# Designing a nanobody against an Adineta ricciae methyltransferase

The target is a SAM-dependent methyltransferase from the rotifer Adineta ricciae, possibly just one domain of the protein.

Target sequence: MNLSKHCCSAFAEPGEERQAFQAQGHQDYDNFLKYRAEEVHLGGVLILAHCCVNEQGSTGCDQALHLVYKCAQSFLAPEELLEFNYSTYLNSYAECIDPDLLARHSFQLIKAGFARIASPLYAKYRDGKLTLDEFAHAKSEWIRSWSESSLEQALKTTGLRSNENTEQVLNQIWTRYEEEVREKPGEYDDCTFCTYMALKKI

The binding site spans strands, helices and loops and is largely hydrophobic. The binder is a 118-residue nanobody (VHH), numbered sequentially along the chain rather than by an antibody scheme.

Starting design: QVQLVESGGGLVQAGGSLRLSCAASRSTYFIFLMGWYRQAPGKQRELVADIFFFGTTNYADSVKGRFTIARDNAKNTAYLQMNSLKPEDTAVYYCNAILFGLFLRQLWGQGTQVTVSS

A model of the two together, with the target as the first chain:
Amino acid sequence: MNLSKHCCSAFAEPGEERQAFQAQGHQDYDNFLKYRAEEVHLGGVLILAHCCVNEQGSTGCDQALHLVYKCAQSFLAPEELLEFNYSTYLNSYAECIDPDLLARHSFQLIKAGFARIASPLYAKYRDGKLTLDEFAHAKSEWIRSWSESSLEQALKTTGLRSNENTEQVLNQIWTRYEEEVREKPGEYDDCTFCTYMALKKI
Amino acid sequence: QVQLVESGGGLVQAGGSLRLSCAASRSTYFIFLMGWYRQAPGKQRELVADIFFFGTTNYADSVKGRFTIARDNAKNTAYLQMNSLKPEDTAVYYCNAILFGLFLRQLWGQGTQVTVSS
Repeated sequence: MNLSKHCCSAFAEPGEERQAFQAQGHQDYDNFLKYRAEEVHLGGVLILAHCCVNEQGSTGCDQALHLVYKCAQSFLAPEELLEFNYSTYLNSYAECIDPDLLARHSFQLIKAGFARIASPLYAKYRDGKLTLDEFAHAKSEWIRSWSESSLEQALKTTGLRSNENTEQVLNQIWTRYEEEVREKPGEYDDCTFCTYMALKKI
Repeated sequence: QVQLVESGGGLVQAGGSLRLSCAASRSTYFIFLMGWYRQAPGKQRELVADIFFFGTTNYADSVKGRFTIARDNAKNTAYLQMNSLKPEDTAVYYCNAILFGLFLRQLWGQGTQVTVSS
């Protein structure tokens, strides 16, 4: 499945591409619960935590994801950019705790919560515990660690580059990312939205 | 890459105490949840205790009142204080951590043997 205008389905416009990612994500979560139910004995407790979007559809790191796409646009061929996406669909809190879905898999919801989890990096930078350069580098290393395998897969699938050229392009992307964060550090006070829950197998 | 470094297991007599430690290696990631699961031979891995970044804890019924979990967020380290140990607490104890970033990543330690003799 491809996204023609972004690398993250949370930013896809309403339409066929967004619906395809949503449908796959709902199926994946349903299958995930099915397999967890087979693995947990009667009366067992399962603790789950999932990244999610908030009520406005925000990921909490929207600017970081937009910057990844902007940097990828600068260095990837059109065919490579089309193949680059995170395959993950982010459910809402409501989608994660859907009582009918949980009951279909023999789970009783014991407790659930929604959390905003701020990155410690921006707080350290704001408090003077990191320099601007240290902050920008750490943010670049952070995003690289979550993104590089998806970029590598896109480059490998299209087969347009040697291994050395692939490494060079990736380094260019992350160098540009770091430069952009350094220019506007206040835009990268990222957070993650999380649904967490305890489920009892019934 | 982030790794979990475990310590503190061993052999102890019933009624004794042990303290397990689990430290996440140097990491810029946010560690939302840390805890322990245990697995005795021939049994499924089960939750023992966990602790969220904000301090909320969960305990298995079998260890409530005897085990205490705590974490030091500055060191990315969790501690499991195990008091009044019983032979049925004998198991391999696995540290578990949930990292939040763009998405979720789950880490497991290699496991620490705890043996409680009668």

At the outset, the binder's CDR3 reaches from the target's strands around C51 and C194 to a helix bearing W142 and W146. CDR1 touches both areas, and CDR2 meets target Y196. All structures and binding effects here come from a model, so experiments could tell a different story. Each step mutates the current lead, the best design so far, and is compared with it.

## Step 1: F103->I

Changing F103->I in CDR3 comes out behind in the prediction. The phenylalanine lies against target Y86, T88, L90 and W146, whereas the isoleucine variant cannot be placed reliably. A shorter, branched side chain may fill this partly aromatic patch less well, though the uncertain structure leaves that a guess. The starting design remains the lead.

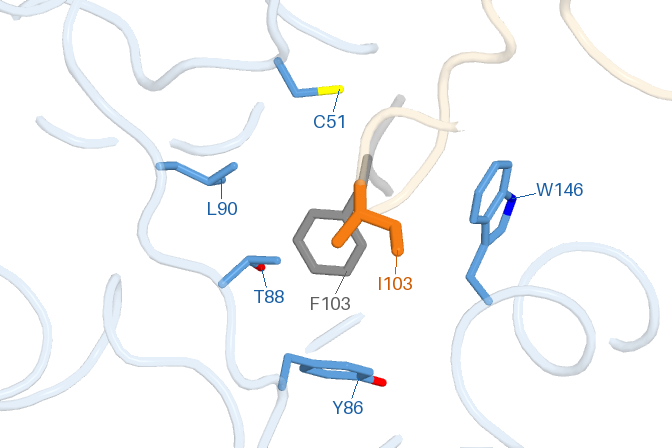
F103->I near target Y86, T88, L90 and W146, with the old side chain gray, the new one orange and target residues blue. In every panel, a dashed line is a polar contact in that particular model; only those that persist from model to model count as bonds in the text.

## Step 2: L104->Q

With L104->Q in CDR3, predicted binding is much stronger. The leucine only grazes target A49, H50, C51 and W146. Glutamine rests against H50 and hydrogen bonds to the backbone of A49 and C51. Its amide can both donate and accept hydrogen bonds, so it probably satisfies strand backbone groups that leucine cannot use. This variant becomes the current lead.

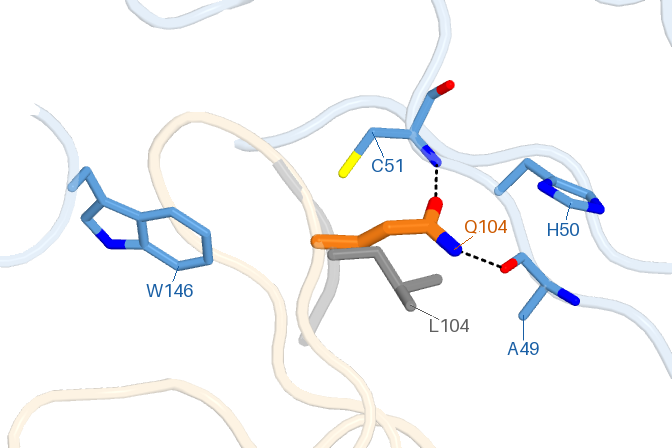
L104->Q beside target A49, H50, C51 and W146.

## Step 3: F32->L

The CDR1 mutation F32->L ranks about level with the lead. Phenylalanine covers target A49, I117, C194 and Y196 on the strands, while leucine just brushes A49. The contacts do not explain why losing so much costs so little. F32 is retained.

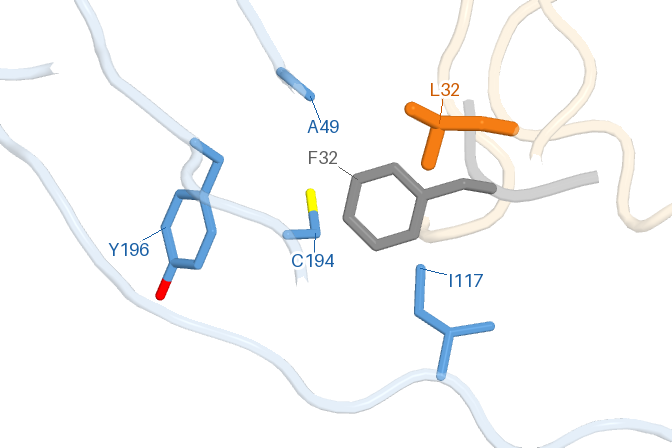
F32->L among target A49, I117, C194 and Y196.

## Step 4: F30->M and L102->W

Together, F30->M in CDR1 and L102->W in CDR3 produce a large predicted loss, and the model finds no dependable binding mode. In the lead, F30 leans on target I117, and L102 nestles among target C61, L65, Y86, W142, I143 and W146. Tryptophan may be too bulky for that pocket, but its effect cannot be separated from the loss of the ring at position 30. Neither mutation is kept.

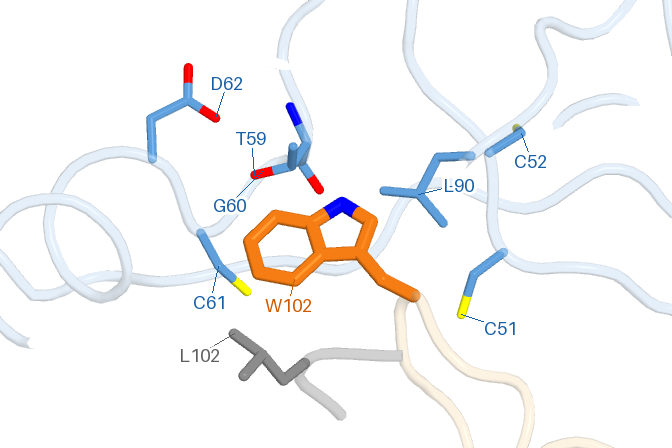
L102->W, laid onto the earlier design's pose, near target C51, C61, D62 and L90.

## Step 5: F103->H

F103->H in CDR3 is disfavored by the calculation. Histidine still meets target T88 and W146 but gives up Y86 and L90, and the neighboring binder residue L102 loses target C61. Since both isoleucine and histidine fall short, the patch seems to want a side chain that is at once large, flat and nonpolar. The lead keeps F103.

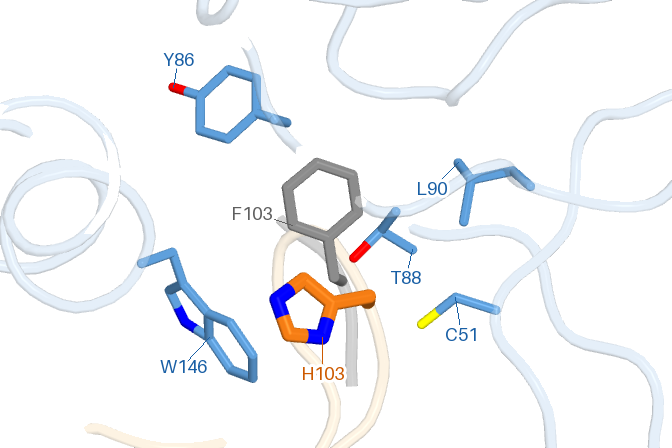
F103->H beside target Y86, T88, L90 and W146.

## Step 6: F32->N and L102->F

Pairing F32->N in CDR1 with L102->F in CDR3 ranks lower. Asparagine leaves only a faint contact with target A49, and F102 retains the leucine's pocket partners except target W142. Leucine at position 32 sheds the same contacts with no clear cost, so the loss may come from asparagine's polarity, the ring's fit in the pocket, or both. The lead is unchanged.

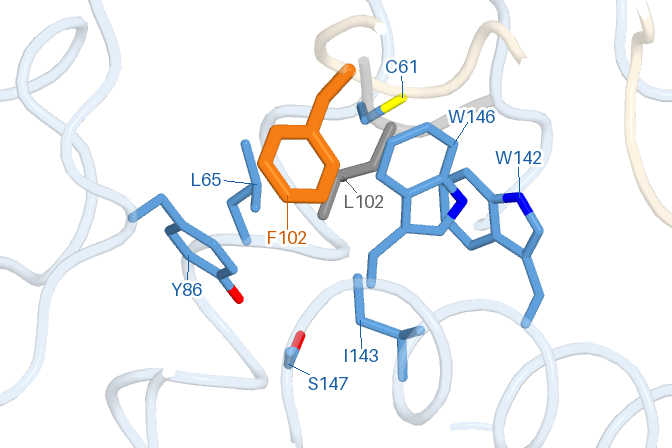
L102->F among target C61, L65, Y86, W142, I143 and W146.

## Step 7: Y29->I

The prediction is essentially unchanged by Y29->I in CDR1. Tyrosine lies along target W142 and S145 and hydrogen bonds to S145, while isoleucine makes no lasting contact. This suggests that the tyrosine's interactions add little overall. The mutation is not carried forward.

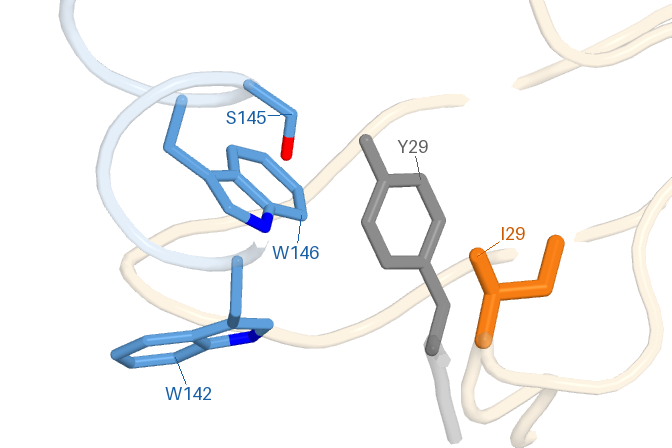
Y29->I near target W142, S145 and W146.

## Step 8: F100->L

F100->L in CDR3 is a predicted gain. The phenylalanine spreads over target A49, C51, I117, T192 and C194, whereas leucine is confined to C51 and C194. Meanwhile, binder L33 picks up target I47. A smaller hydrophobic residue may let the nanobody settle more comfortably onto the strands, even though it touches less itself. L100 joins Q104 in the current lead.

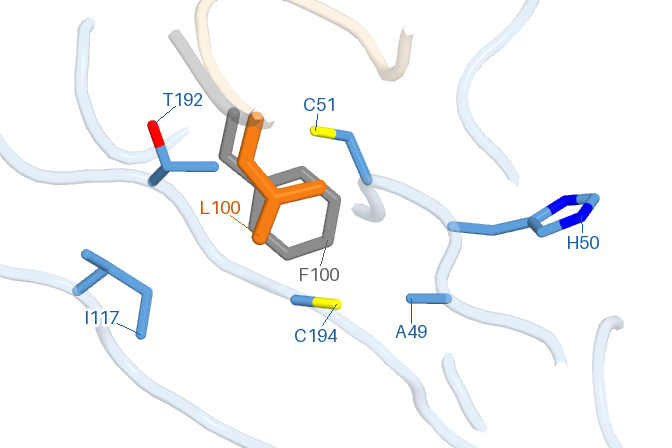
F100->L over target A49, C51, I117, T192 and C194.

## Step 9: L33->Y and F103->D

The combination of L33->Y in CDR1 and F103->D in CDR3 comes out far behind in the prediction. Y33 touches target I47 as leucine does, but D103 keeps only target W146 from the phenylalanine's patch. Nearby, binder G101 loses its backbone hydrogen bond to target T192, binder R105 loses its bond to the backbone of target S145, and binder L102 leaves target C61.

New hydrogen bonds from binder Q44 and Q104 to target H41 and H50, respectively, do not compensate, nor does binder I98 reaching target I47. A charge in a hydrophobic patch is a likely cause, consistent with the other substitutions at 103, although Y33 may contribute. Both mutations are dropped.

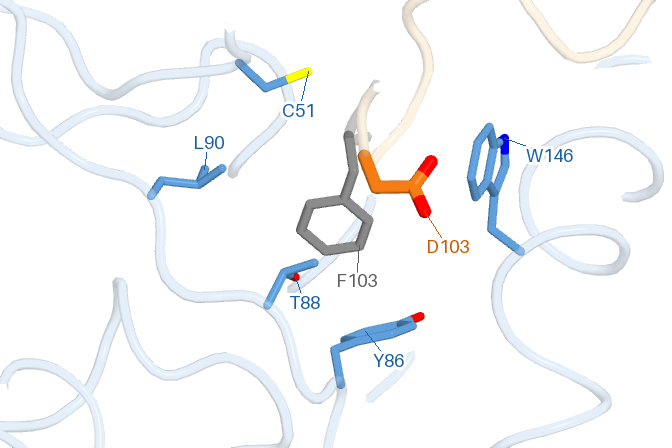
F103->D beside target Y86, T88, L90 and W146.

## Step 10: T57->S and L102->R

Predicted binding is much weaker with T57->S in CDR2 and L102->R in CDR3, and the variant's position on the target is uncertain. In the lead, T57 only skims target K111, while L102 fills the hydrophobic pocket by target L65 and I143. Burying a long, charged arginine there is the more plausible problem, though this step does not isolate it. The lead stands.

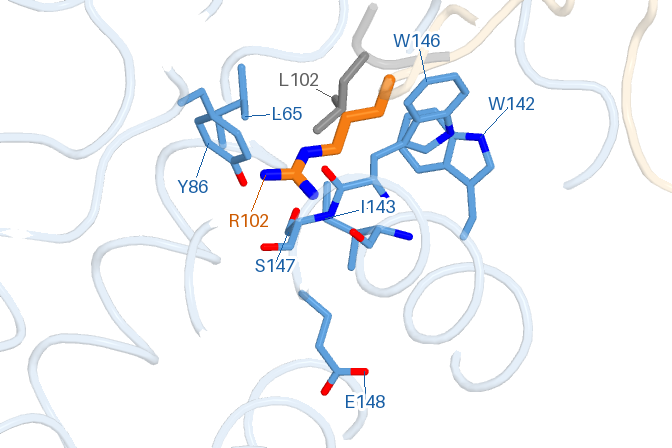
L102->R, laid onto the earlier design's pose, near target L65, Y86, W142, I143 and W146.

## Step 11: Y29->F and F52->Y

Y29->F in CDR1 with F52->Y in CDR2 is favored by the calculation. Position 29 gives up its hydrogen bond to target S145, but the ring now lies against W142 as well as S145 and W146. Y52 stays on target Y196 and lets go of I47. Better contact with the tryptophans could explain the gain, but neither mutation can be credited alone. Both enter the current lead.

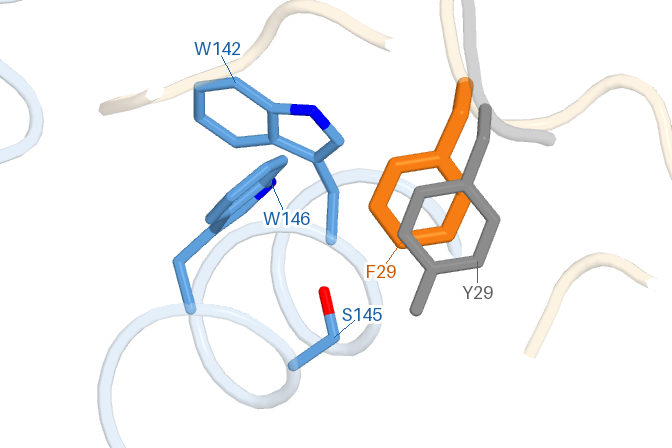
Y29->F beside target W142, S145 and W146.

## Step 12: F29->L and N58->W

Making F29->L in CDR1 and N58->W in CDR2 gives a predicted loss. L29 no longer holds target W142, S145 or W146. W58 reaches target V45 but forfeits the asparagine's contact with target I47 and its hydrogen bond to K111. Isoleucine at 29 is tolerated in an earlier lead, which casts some suspicion on W58, but either change could matter. F29 and N58 stay.

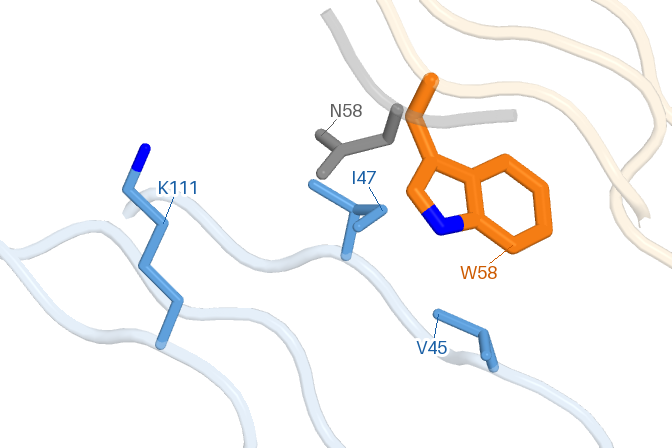
N58->W near target V45, I47 and K111.

## Step 13: S27->D and F32->Y

The CDR1 pair S27->D and F32->Y ranks much lower. D27 turns a marginal contact with target K124 into a salt bridge, but Y32 keeps only target A49, losing I117, C194 and Y196. Elsewhere, binder Y52 shifts from target Y196 to I47, binder L33 leaves that isoleucine, and framework Q44 loses its hydrogen bond to the backbone of target E38.

Given leucine's neutral result at 32, lost contact alone is an unlikely explanation. The added hydroxyl may push the binder out of position, though D27 could also be responsible. Neither is adopted.

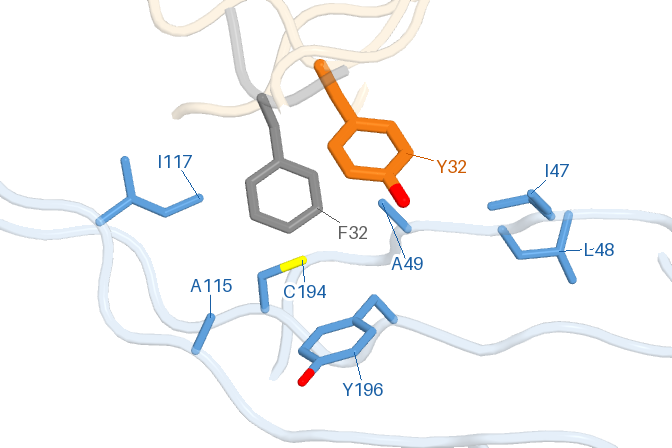
F32->Y among target A49, I117, C194 and Y196.

## Step 14: R105->K

R105->K in CDR3 makes no clear difference to predicted binding. Lysine lies against target W146 as arginine does, but lacks the hydrogen bond to the backbone of target S145. That bond appears dispensable when a long, positive side chain still covers the tryptophan. The lead retains R105.

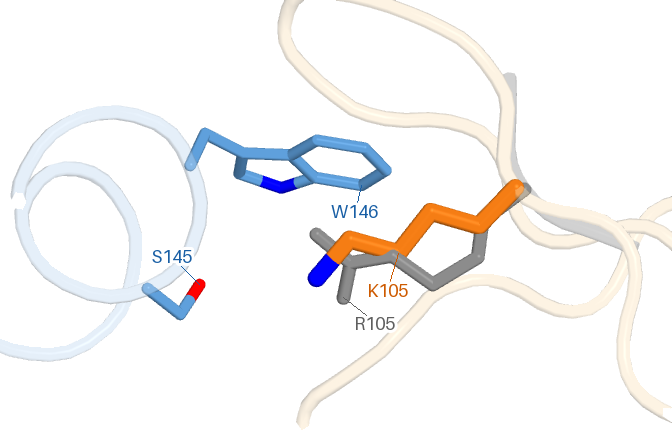
R105->K beside target S145 and W146.

## Step 15: S27->R and I98->V

With S27->R in CDR1 and I98->V in CDR3, the design falls far behind in the prediction. R27 makes no persistent contact, and the shorter V98 hardly reaches target A49, which isoleucine touches. Binder F29 loses target W142, while binder D50 and Y52 move against target I47. Repulsion between the arginine and target K124, or looser packing at 98, could contribute, but neither is isolated. Both mutations are discarded.

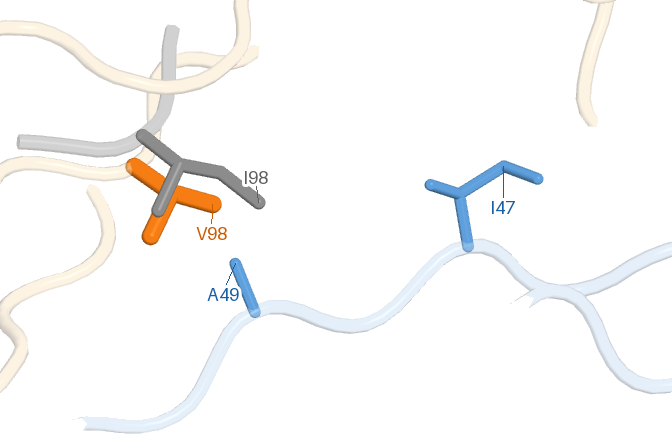
I98->V near target I47 and A49.

## Step 16: D50->S and T56->S

The CDR2 pair D50->S and T56->S comes out ahead in the prediction. Before and after, position 50 only grazes target I47 and position 56 only grazes target K111, although binder F32 now also reaches target A115. Removing a charge beside a hydrophobic strand may help, but the contacts do not settle the cause. Both serines are carried forward.

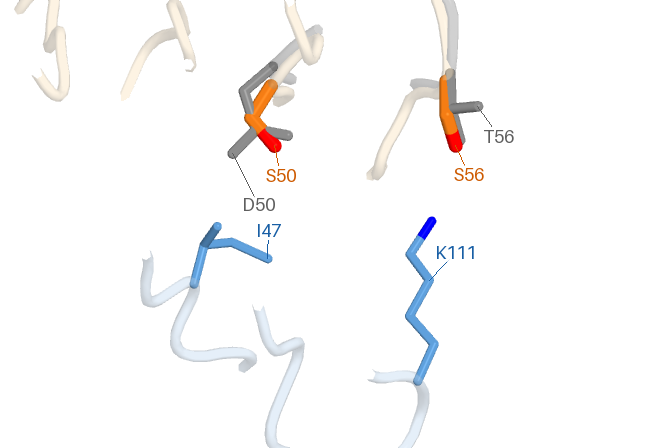
T56->S and D50->S near target K111 and I47.

## The resulting design

The step 16 variant is the best overall. It carries Y29->F, D50->S, F52->Y, T56->S, F100->L and L104->Q, ranks far above the starting design, and has a confidently modelled interface.

Final design: QVQLVESGGGLVQAGGSLRLSCAASRSTFFIFLMGWYRQAPGKQRELVASIYFFGSTNYADSVKGRFTIARDNAKNTAYLQMNSLKPEDTAVYYCNAILLGLFQRQLWGQGTQVTVSS

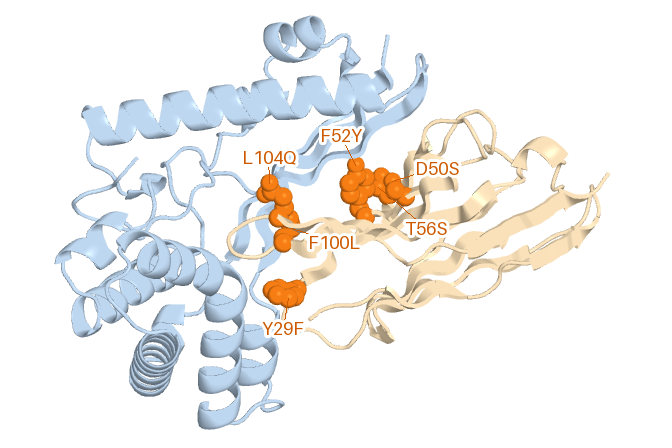
The whole final complex, with the target pale blue, the binder pale orange and side chains that differ from the start as orange spheres.

## What this target wants from a binder

The predictions favor an interface centered on CDR3. Binder position 102 suits leucine in the pocket around target L65, I143 and W146, and 103 needs phenylalanine, among the residues tried, against target Y86 and L90. At 104, glutamine reaching the target's strand backbone near C51 gives the largest predicted gain. Leucine is preferred to phenylalanine at 100, while arginine and lysine serve about equally at 105.

Around that core, the favored design has F29 on the target's tryptophans, F32, Y52 and I98 on its strands, N58 bonded to target K111, and serines at 50 and 56. Leucine is tolerated at 32.

The calculations argue against smaller or polar residues at 103. On the less direct evidence of paired mutations, they also disfavor bulky or charged residues at 102, polar ones at 32 and charged ones at 27. Fit appears to matter more than extra contact, since variants that add a salt bridge or hydrogen bonds still rank lower when the hydrophobic packing is disturbed.